# Designing a minibinder against a FeoA-like protein

This site on a FeoA-like protein from Pseudomonadota mixes hydrophobic side chains with charged groups and exposed backbone. A binder, here a helical miniprotein of 87 residues, has to cover the greasy parts without leaving buried polar groups unpaired.

Target sequence: MPSKTFDGSDASSAHTPLHRLPKGSRARVVEIAASALFGDMDDQVTLRLKELGFLPGATLQVIGFGLFGTDPIAVRINGTKFGLRRAEAEKVLAILHSA

Starting binder: MEELKKVIKELIKILEEAIEKAKTEADRLFYEEVKKNLEKILENIEKYKKMREKVIEYFRFFFYQSFFFGIDPRVKYYIRKFMKALQ

The predicted pose of the binder on its target:
Amino acid sequence: MPSKTFDGSDASSAHTPLHRLPKGSRARVVEIAASALFGDMDDQVTLRLKELGFLPGATLQVIGFGLFGTDPIAVRINGTKFGLRRAEAEKVLAILHSA
Amino acid sequence: MEELKKVIKELIKILEEAIEKAKTEADRLFYEEVKKNLEKILENIEKYKKMREKVIEYFRFFFYQSFFFGIDPRVKYYIRKFMKALQ
């Protein structure tokens, strides 16, 4: 029954939504969680995030946040810069890398 | 000055319409956040004109968003209009 995977090398570590990661930090994507905020569109949003490269094991860097707060969030993944709104970034769960 | 304020007010009106027509809670929250930020700019227009490059960069992310086509095209159009008026 191959349901057992690397459920985080640190079982005590919380997976952090992308929008809560510090500016400049690097992280590794764990999964894309479901969100009620998108209703019936949630599966399509998940698929689109995967198409952009937000796949388990992918590394990303938080480049910055919008002038007025945490929205939009600018990230770099696979060499490409993307802007995500908070609701999308919230779906991306990651483990923060130490510098 | 007065043209920039007029463009901001136009974009705010378009966002209000987009909020009412939003298909998802995520879209509604996004439009409300952008509207709130535009209201801040309008209330302190001289401050934000002095930092116009940062304001343009903030809105450029929304204009070049690569995530999906759920954003109301009128919002995208008026964001571009606003960025041009700020330059």
């Amino acid at each position: 029954m191959p349901s057992k995977t690397f459920d985080g090398s640190d079982a005590s570590s919380a997976h952090t939504p992308l929008h809560r990661l510090p500016k400049g930090s690097r992280a590794r994507v764990v999964e894309i969680a479901a969100s009620a905020l998108f209703g019936d569109m949630d599966d399509q949003v998940t698929l689109r995030l995967k198409e952009l490269g937000f796949l388990p094991g992918a590394t990303l860097q938080v480049i910055g946040f919008g002038l007025f707060g945490t929205d939009p969030i600018a990230v770099r993944i696979n060499g490409t810069k993307f802007g995500l709104r908070r609701a999308e970034a919230e779906k991306v769960l990651a483990i923060l890398h130490s510098a | 000055m007065e043209e920039l304020k007029k463009v901001i007010k136009e974009l705010i009106k378009i966002l209000e319409e987009a909020i009412e027509k939003a298909k998802t809670e995520a879209d509604r929250l996004f439009y409300e956040e952008v509207k709130k930020n535009l209201e801040k700019i309008l209330e302190n227009i001289e401050k934000y004109k002095k930092m116009r490059e940062k304001v343009i960069e903030y809105f450029r992310f929304f204009f070049y968003q690569s995530f999906f086509f759920g954003i109301d095209p009128r919002v995208k159009y008026y964001i571009r209009k606003f960025m041009k008026a700020l330059q």

All structures and outcomes here are computed predictions about the interface, not measurements. Each step mutates the incumbent, the best binder so far, and is compared with it.

## 1. Asp27Thr/Phe68Leu

Asp27Thr/Phe68Leu appears detrimental to predicted binding. Binder Asp27 forms a salt bridge with target Arg85, which neutral threonine only grazes. Binder Phe68 rests against target Arg48, whereas leucine merely brushes target Glu88. Either loss could explain the setback.

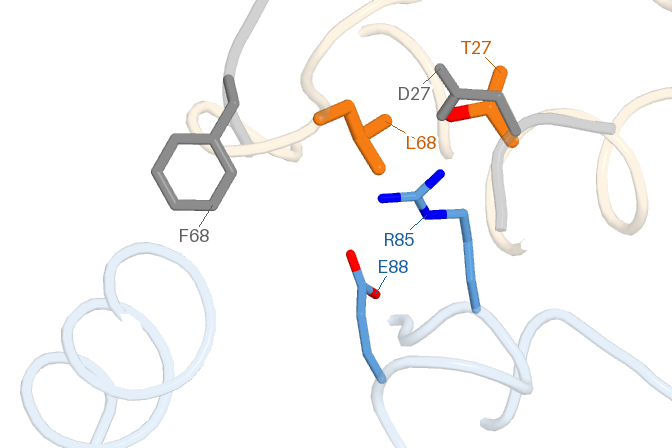
Phe68Leu and Asp27Thr, with old side chains gray, new ones orange, and target Arg85 and Glu88 blue. Each close-up shows one of several predicted models, with close polar atoms joined by dashes; a bond that most other predictions lack is treated as absent in the text.

## 2. Glu25Met/Phe69Met

The computed read on Glu25Met/Phe69Met is probably no real difference in affinity. Binder residue 25 hydrogen-bonds to target Leu37 backbone to backbone, which methionine does too. Binder Met69 lies against target Gln44 and Arg48, where phenylalanine only skims Arg48, without evident benefit.

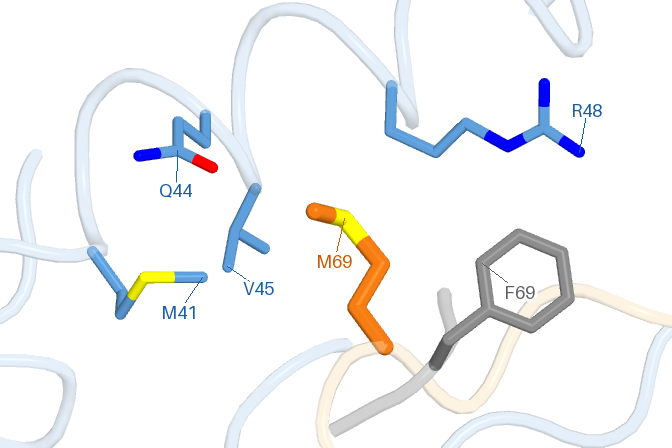
Phe69Met beside target Met41, Gln44, Val45 and Arg48.

## 3. Phe62Tyr/Phe69Asp

Assuming the binder acquires Phe62Tyr/Phe69Asp, the complex is expected to be about as stable as before. Binder Tyr62 stays on target Pro72 and adds a hydrogen bond to Asp71, while binder Asp69 forms a salt bridge with target Arg48. The cost of stripping water from these groups may cancel the gains.

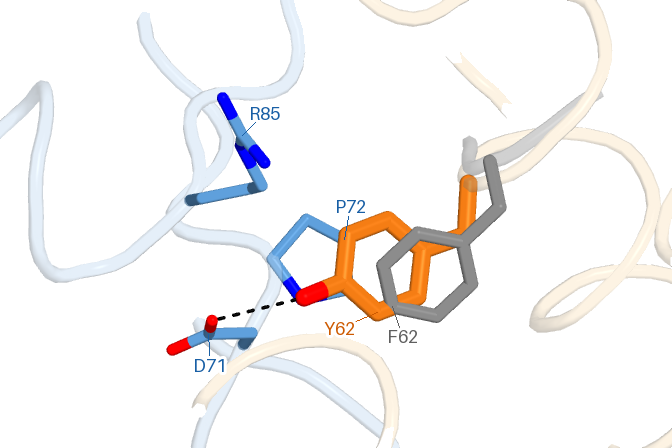
Phe62Tyr with target Asp71, Pro72 and Arg85.

## 4. Asp27Met/Phe30Met

Asp27Met/Phe30Met appears to weaken modelled binding. Binder Met30 inherits phenylalanine's contact with target Arg85, but Met27 gives up the salt bridge. The binder also shifts, bringing its Glu33 near the similarly charged target Asp71. Together with step 1, this suggests that Asp27 matters, though neither step isolates it.

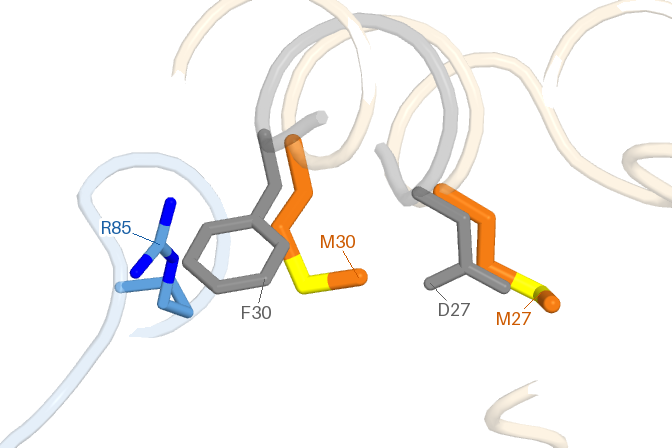
Phe30Met and Asp27Met with target Arg85.

## 5. Glu25Val/Phe30Leu

For Glu25Val/Phe30Leu, the prediction reads as probably unchanged affinity. Binder Val25 preserves the backbone hydrogen bond and packing with target Leu37, and binder Leu30 still leans on target Arg85. That contact apparently does not need an aromatic ring.

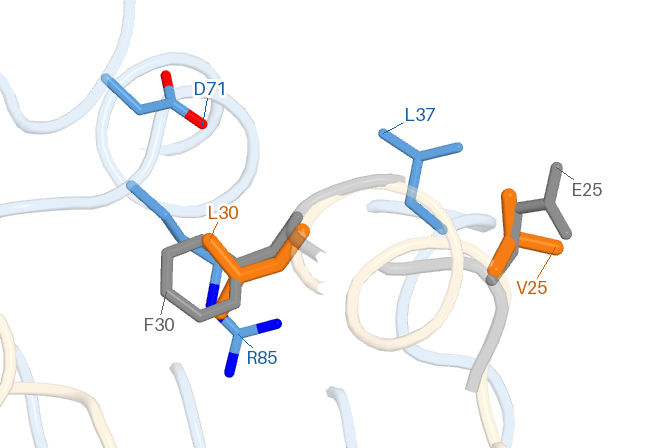
Glu25Val and Phe30Leu with target Leu37, Asp71 and Arg85.

## 6. Met51Leu/Glu57Asp

With Met51Leu/Glu57Asp, the complex is predicted to remain about as stable. The shorter side chains lose binder Met51's packing against target Leu67 and binder Glu57's glancing contact with target Lys81. Neither seems to contribute much here, and the starting design remains the incumbent.

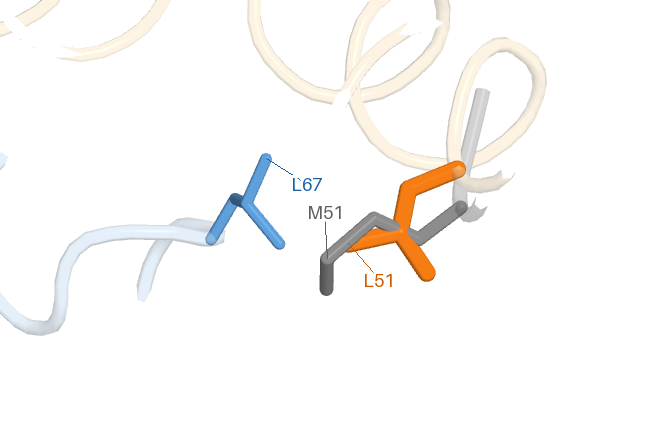
Met51Leu with target Leu67.

## 7. Thr24Asn/Tyr58His

Thr24Asn/Tyr58His appears beneficial to predicted binding. Binder Asn24 keeps target Phe38 but lets go of Met41. Like tyrosine, binder His58 sits against target Gly66, Leu67, Phe68 and Pro72, and it adds a hydrogen bond to the Leu67 backbone. Pairing that loop backbone plausibly explains the gain, although Asn24 may contribute. Both mutations are carried forward.

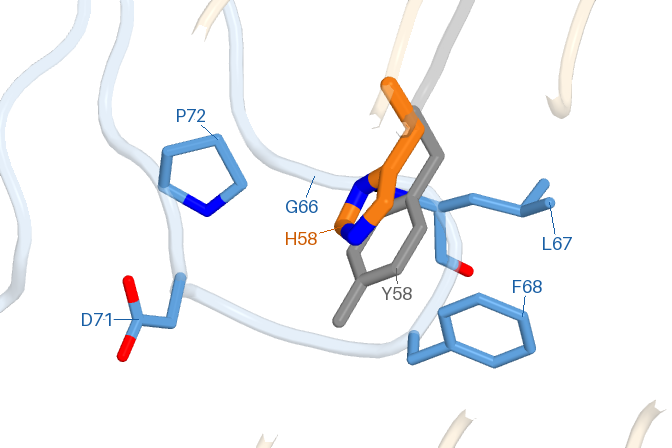
Tyr58His among target Gly66, Leu67, Phe68 and Pro72.

## 8. Ile41Leu/Gln65Asn

The read on Ile41Leu/Gln65Asn is a probable loss in computed affinity. Binder Ile41 touches target Phe68, but the differently branched leucine makes no lasting contact. Shortening binder Gln65 keeps target Phe82 and loses Gly83. Reduced packing at either place could be responsible.

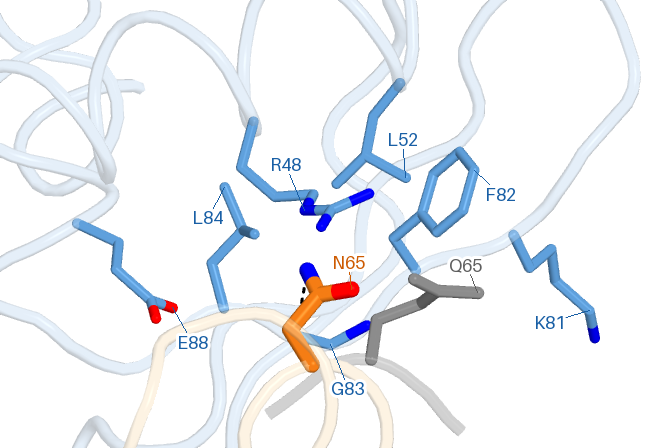
Gln65Asn near target Phe82, Gly83 and Glu88.

## 9. Ala26Phe/Tyr48Asn

If the binder takes on Ala26Phe/Tyr48Asn, the complex is expected to be far less stable. In the incumbent, Ala26 nestles against target Leu37 and Phe38, its backbone bonding to Leu37 and Arg85, while binder Tyr48 meets target Phe68. The mutant cannot be placed reliably, so its contacts are unknown. Crowding at position 26 and lost aromatic packing at 48 are both possible causes.

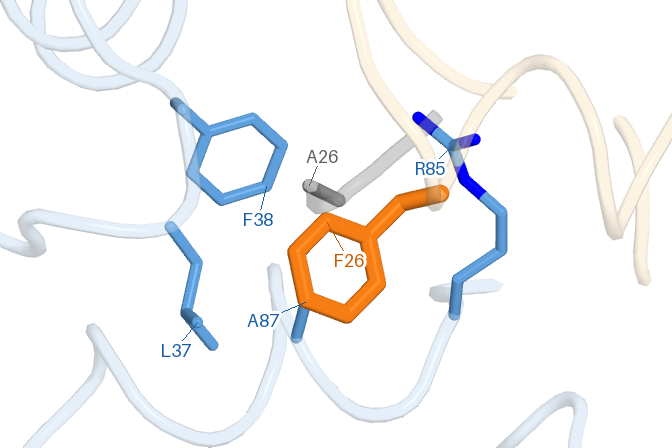
Ala26Phe with target Leu37, Phe38, Arg85 and Ala87.

## 10. Asn24Met/Leu29Val

Asn24Met/Leu29Val appears harmful to modelled binding. Binder Met24 keeps target Phe38 and regains Met41, while binder residue 29 trades a faint contact with target Leu37 for one with Arg86. These contacts do not explain the decline.

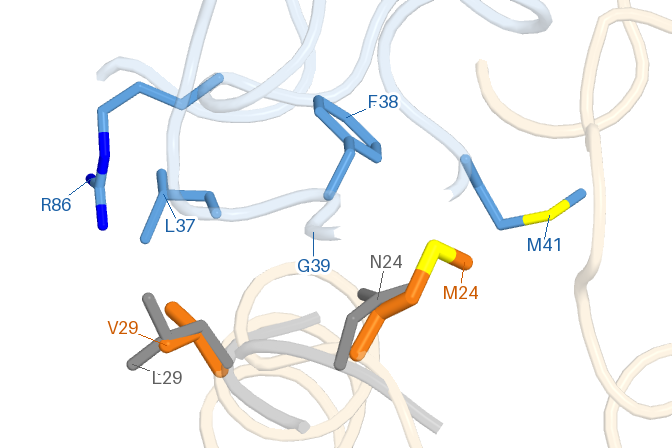
Asn24Met and Leu29Val with target Leu37, Phe38, Met41 and Arg86.

## 11. Ile41Met/Phe68Arg

Ile41Met/Phe68Arg probably makes no real difference to predicted affinity. Binder Met41 retains contact with target Phe68. Binder Arg68 leaves target Arg48 for a hydrogen bond to the Gly83 backbone and a salt bridge with Glu88. It also approaches target Arg85, whose repulsion may offset those gains.

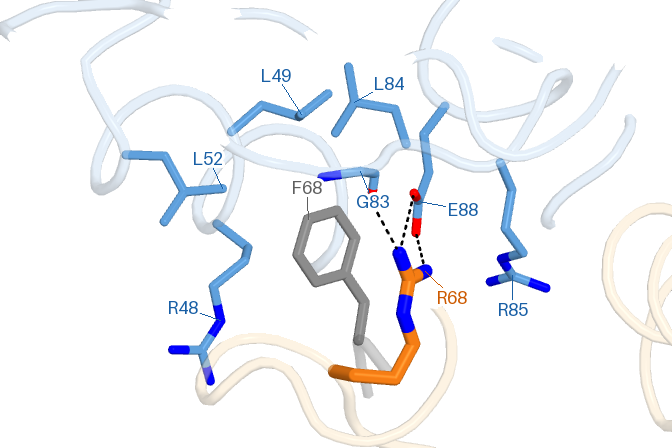
Binder Phe68Arg with target Arg48, Gly83, Arg85 and Glu88.

## 12. His58Gln/Gln65Asn

Assuming the binder acquires His58Gln/Gln65Asn, the complex is predicted to be more stable. Binder Gln58 covers less of the target loop but keeps the hydrogen bond to its Leu67 backbone. Binder Asn65 exchanges packing against target Phe82 and Gly83 for hydrogen bonds to the Gly83 backbone and Glu88. Elsewhere, binder Glu33 meets target Asp71, binder Lys54 replaces Met51 against target Leu67, and binder Glu57 forms a salt bridge with target Lys81.

Asn65 makes neither hydrogen bond in step 8, so its value may depend on its surroundings. Both mutations enter the incumbent.

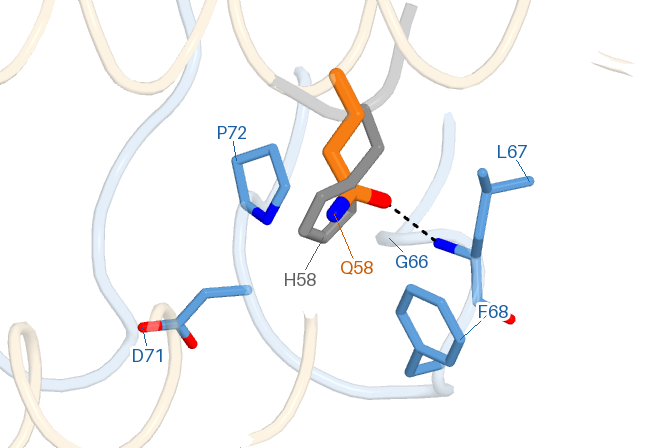
His58Gln with target Leu67, Phe68, Asp71 and Pro72.

## 13. Gln58His/Phe67Pro

Gln58His/Phe67Pro appears detrimental to computed binding. Binder His58 keeps the bond to target Leu67, and binder Pro67 reaches target Leu52, Phe82 and Leu84, whereas phenylalanine has no stable partner. However, the contacts just gained by binder Glu33, Lys54 and Glu57 disappear. Proline, lacking a backbone NH, may also strain its helix.

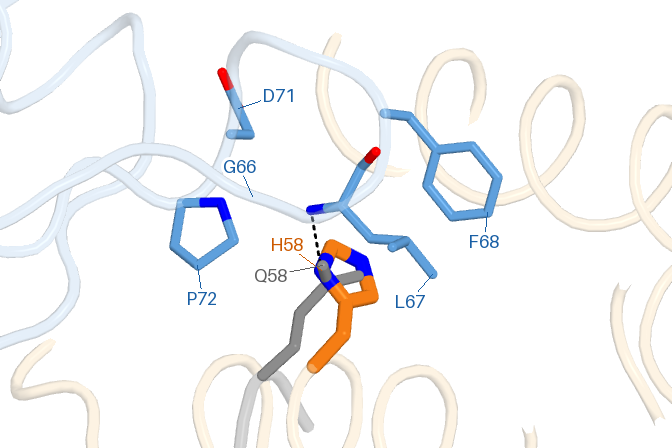
Gln58His with target Gly66, Leu67, Phe68 and Pro72.

## 14. Phe30Trp/Gln58Val

The modelled read on Phe30Trp/Gln58Val is probably a loss in affinity. Binder Trp30 still lies against target Arg85. Binder Val58 retains target Leu67 and Pro72, but its side chain cannot hydrogen-bond. The bonds from binder Asn65 to target Glu88 and from the binder Phe68 backbone to target Arg48 also vanish, so lost polar pairing is a likely cause.

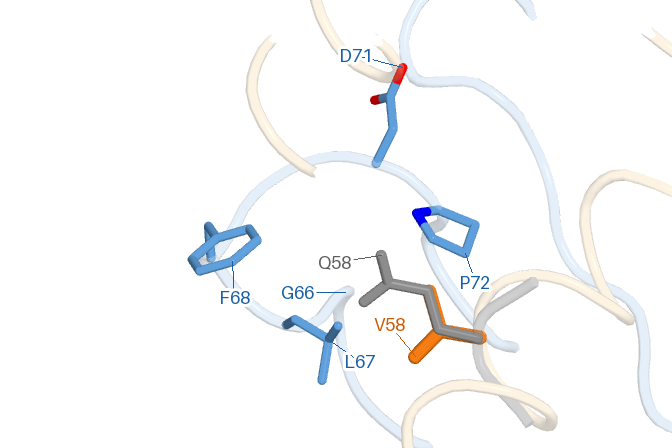
Gln58Val beside target Leu67, Phe68 and Pro72.

## 15. Gln58His/Phe69Val

Given Gln58His/Phe69Val, the complex is expected to be less stable. Binder Phe69, peripheral at the start, now sits among target Val45, Arg48, Leu49, Leu52, Phe82, Leu84 and Glu88. Valine reaches only Arg48 and probably fills this largely hydrophobic pocket poorly. The binder's Glu33, Lys54 and Glu57 contacts are lost as in step 13, so His58 may share responsibility.

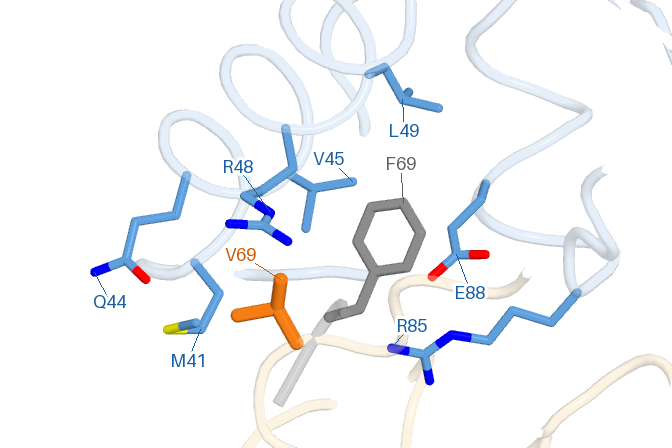
Phe69Val with target Val45, Arg48, Leu49 and Glu88.

## 16. Asn37Asp/Arg60Lys

Asn37Asp/Arg60Lys appears severely detrimental to predicted binding. Binder residue 37 touches target Phe68 before and after, and binder residue 60 has no lasting contact in either form. Placing a charge against an aromatic ring may be costly, and binder Asn65 loses its bonds to target Gly83 and Glu88. The local contacts alone do not explain so large a drop.

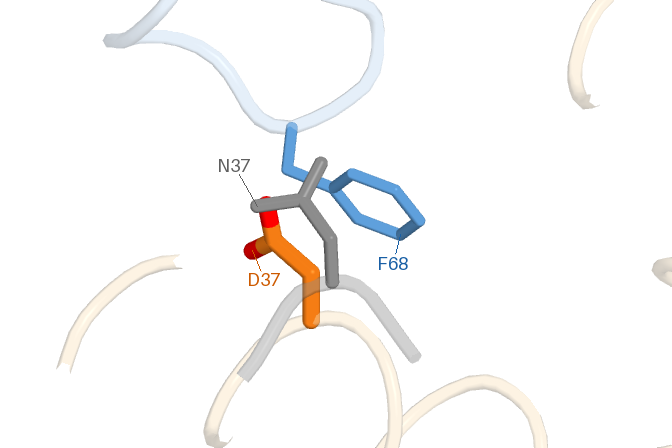
Asn37Asp against target Phe68.

## What the target wants from a binder

The best design comes from step 12. It carries Thr24Asn/Tyr58Gln/Gln65Asn, has a confidently modelled interface, and is predicted to bind far better than the start.

Final binder: MEELKKVIKELIKILEEAIEKAKNEADRLFYEEVKKNLEKILENIEKYKKMREKVIEQFRFFFYNSFFFGIDPRVKYYIRKFMKALQ

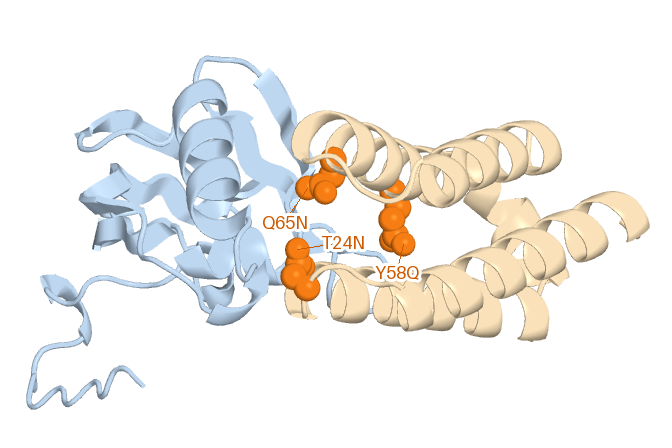
The final complex, with the target pale blue, the binder pale orange, and side chains that differ from the start as orange spheres.

The predictions favor binder side chains that pair with exposed target backbone: glutamine at 58 for Leu67, and asparagine at 65 for Gly83 and the nearby Glu88 side chain. They also favor an acid at binder position 27, facing target Arg85. Because the mutations come in pairs, these assignments are inferences.

Hydrophobic packing surrounds these bonds. The favored design places Phe69 in the pocket around target Leu49 and Leu52, Phe61 and Phe62 on target Pro72, Ile41 on target Phe68, and a small Ala26 against target Leu37. Binder position 25, which bonds through its backbone, tolerates change.

The predictions argue against bulk at binder position 26, a neutral residue at 27, a negative charge at 37, a purely hydrophobic side chain at 58, proline at 67, and shrinking residue 69 once it occupies the pocket.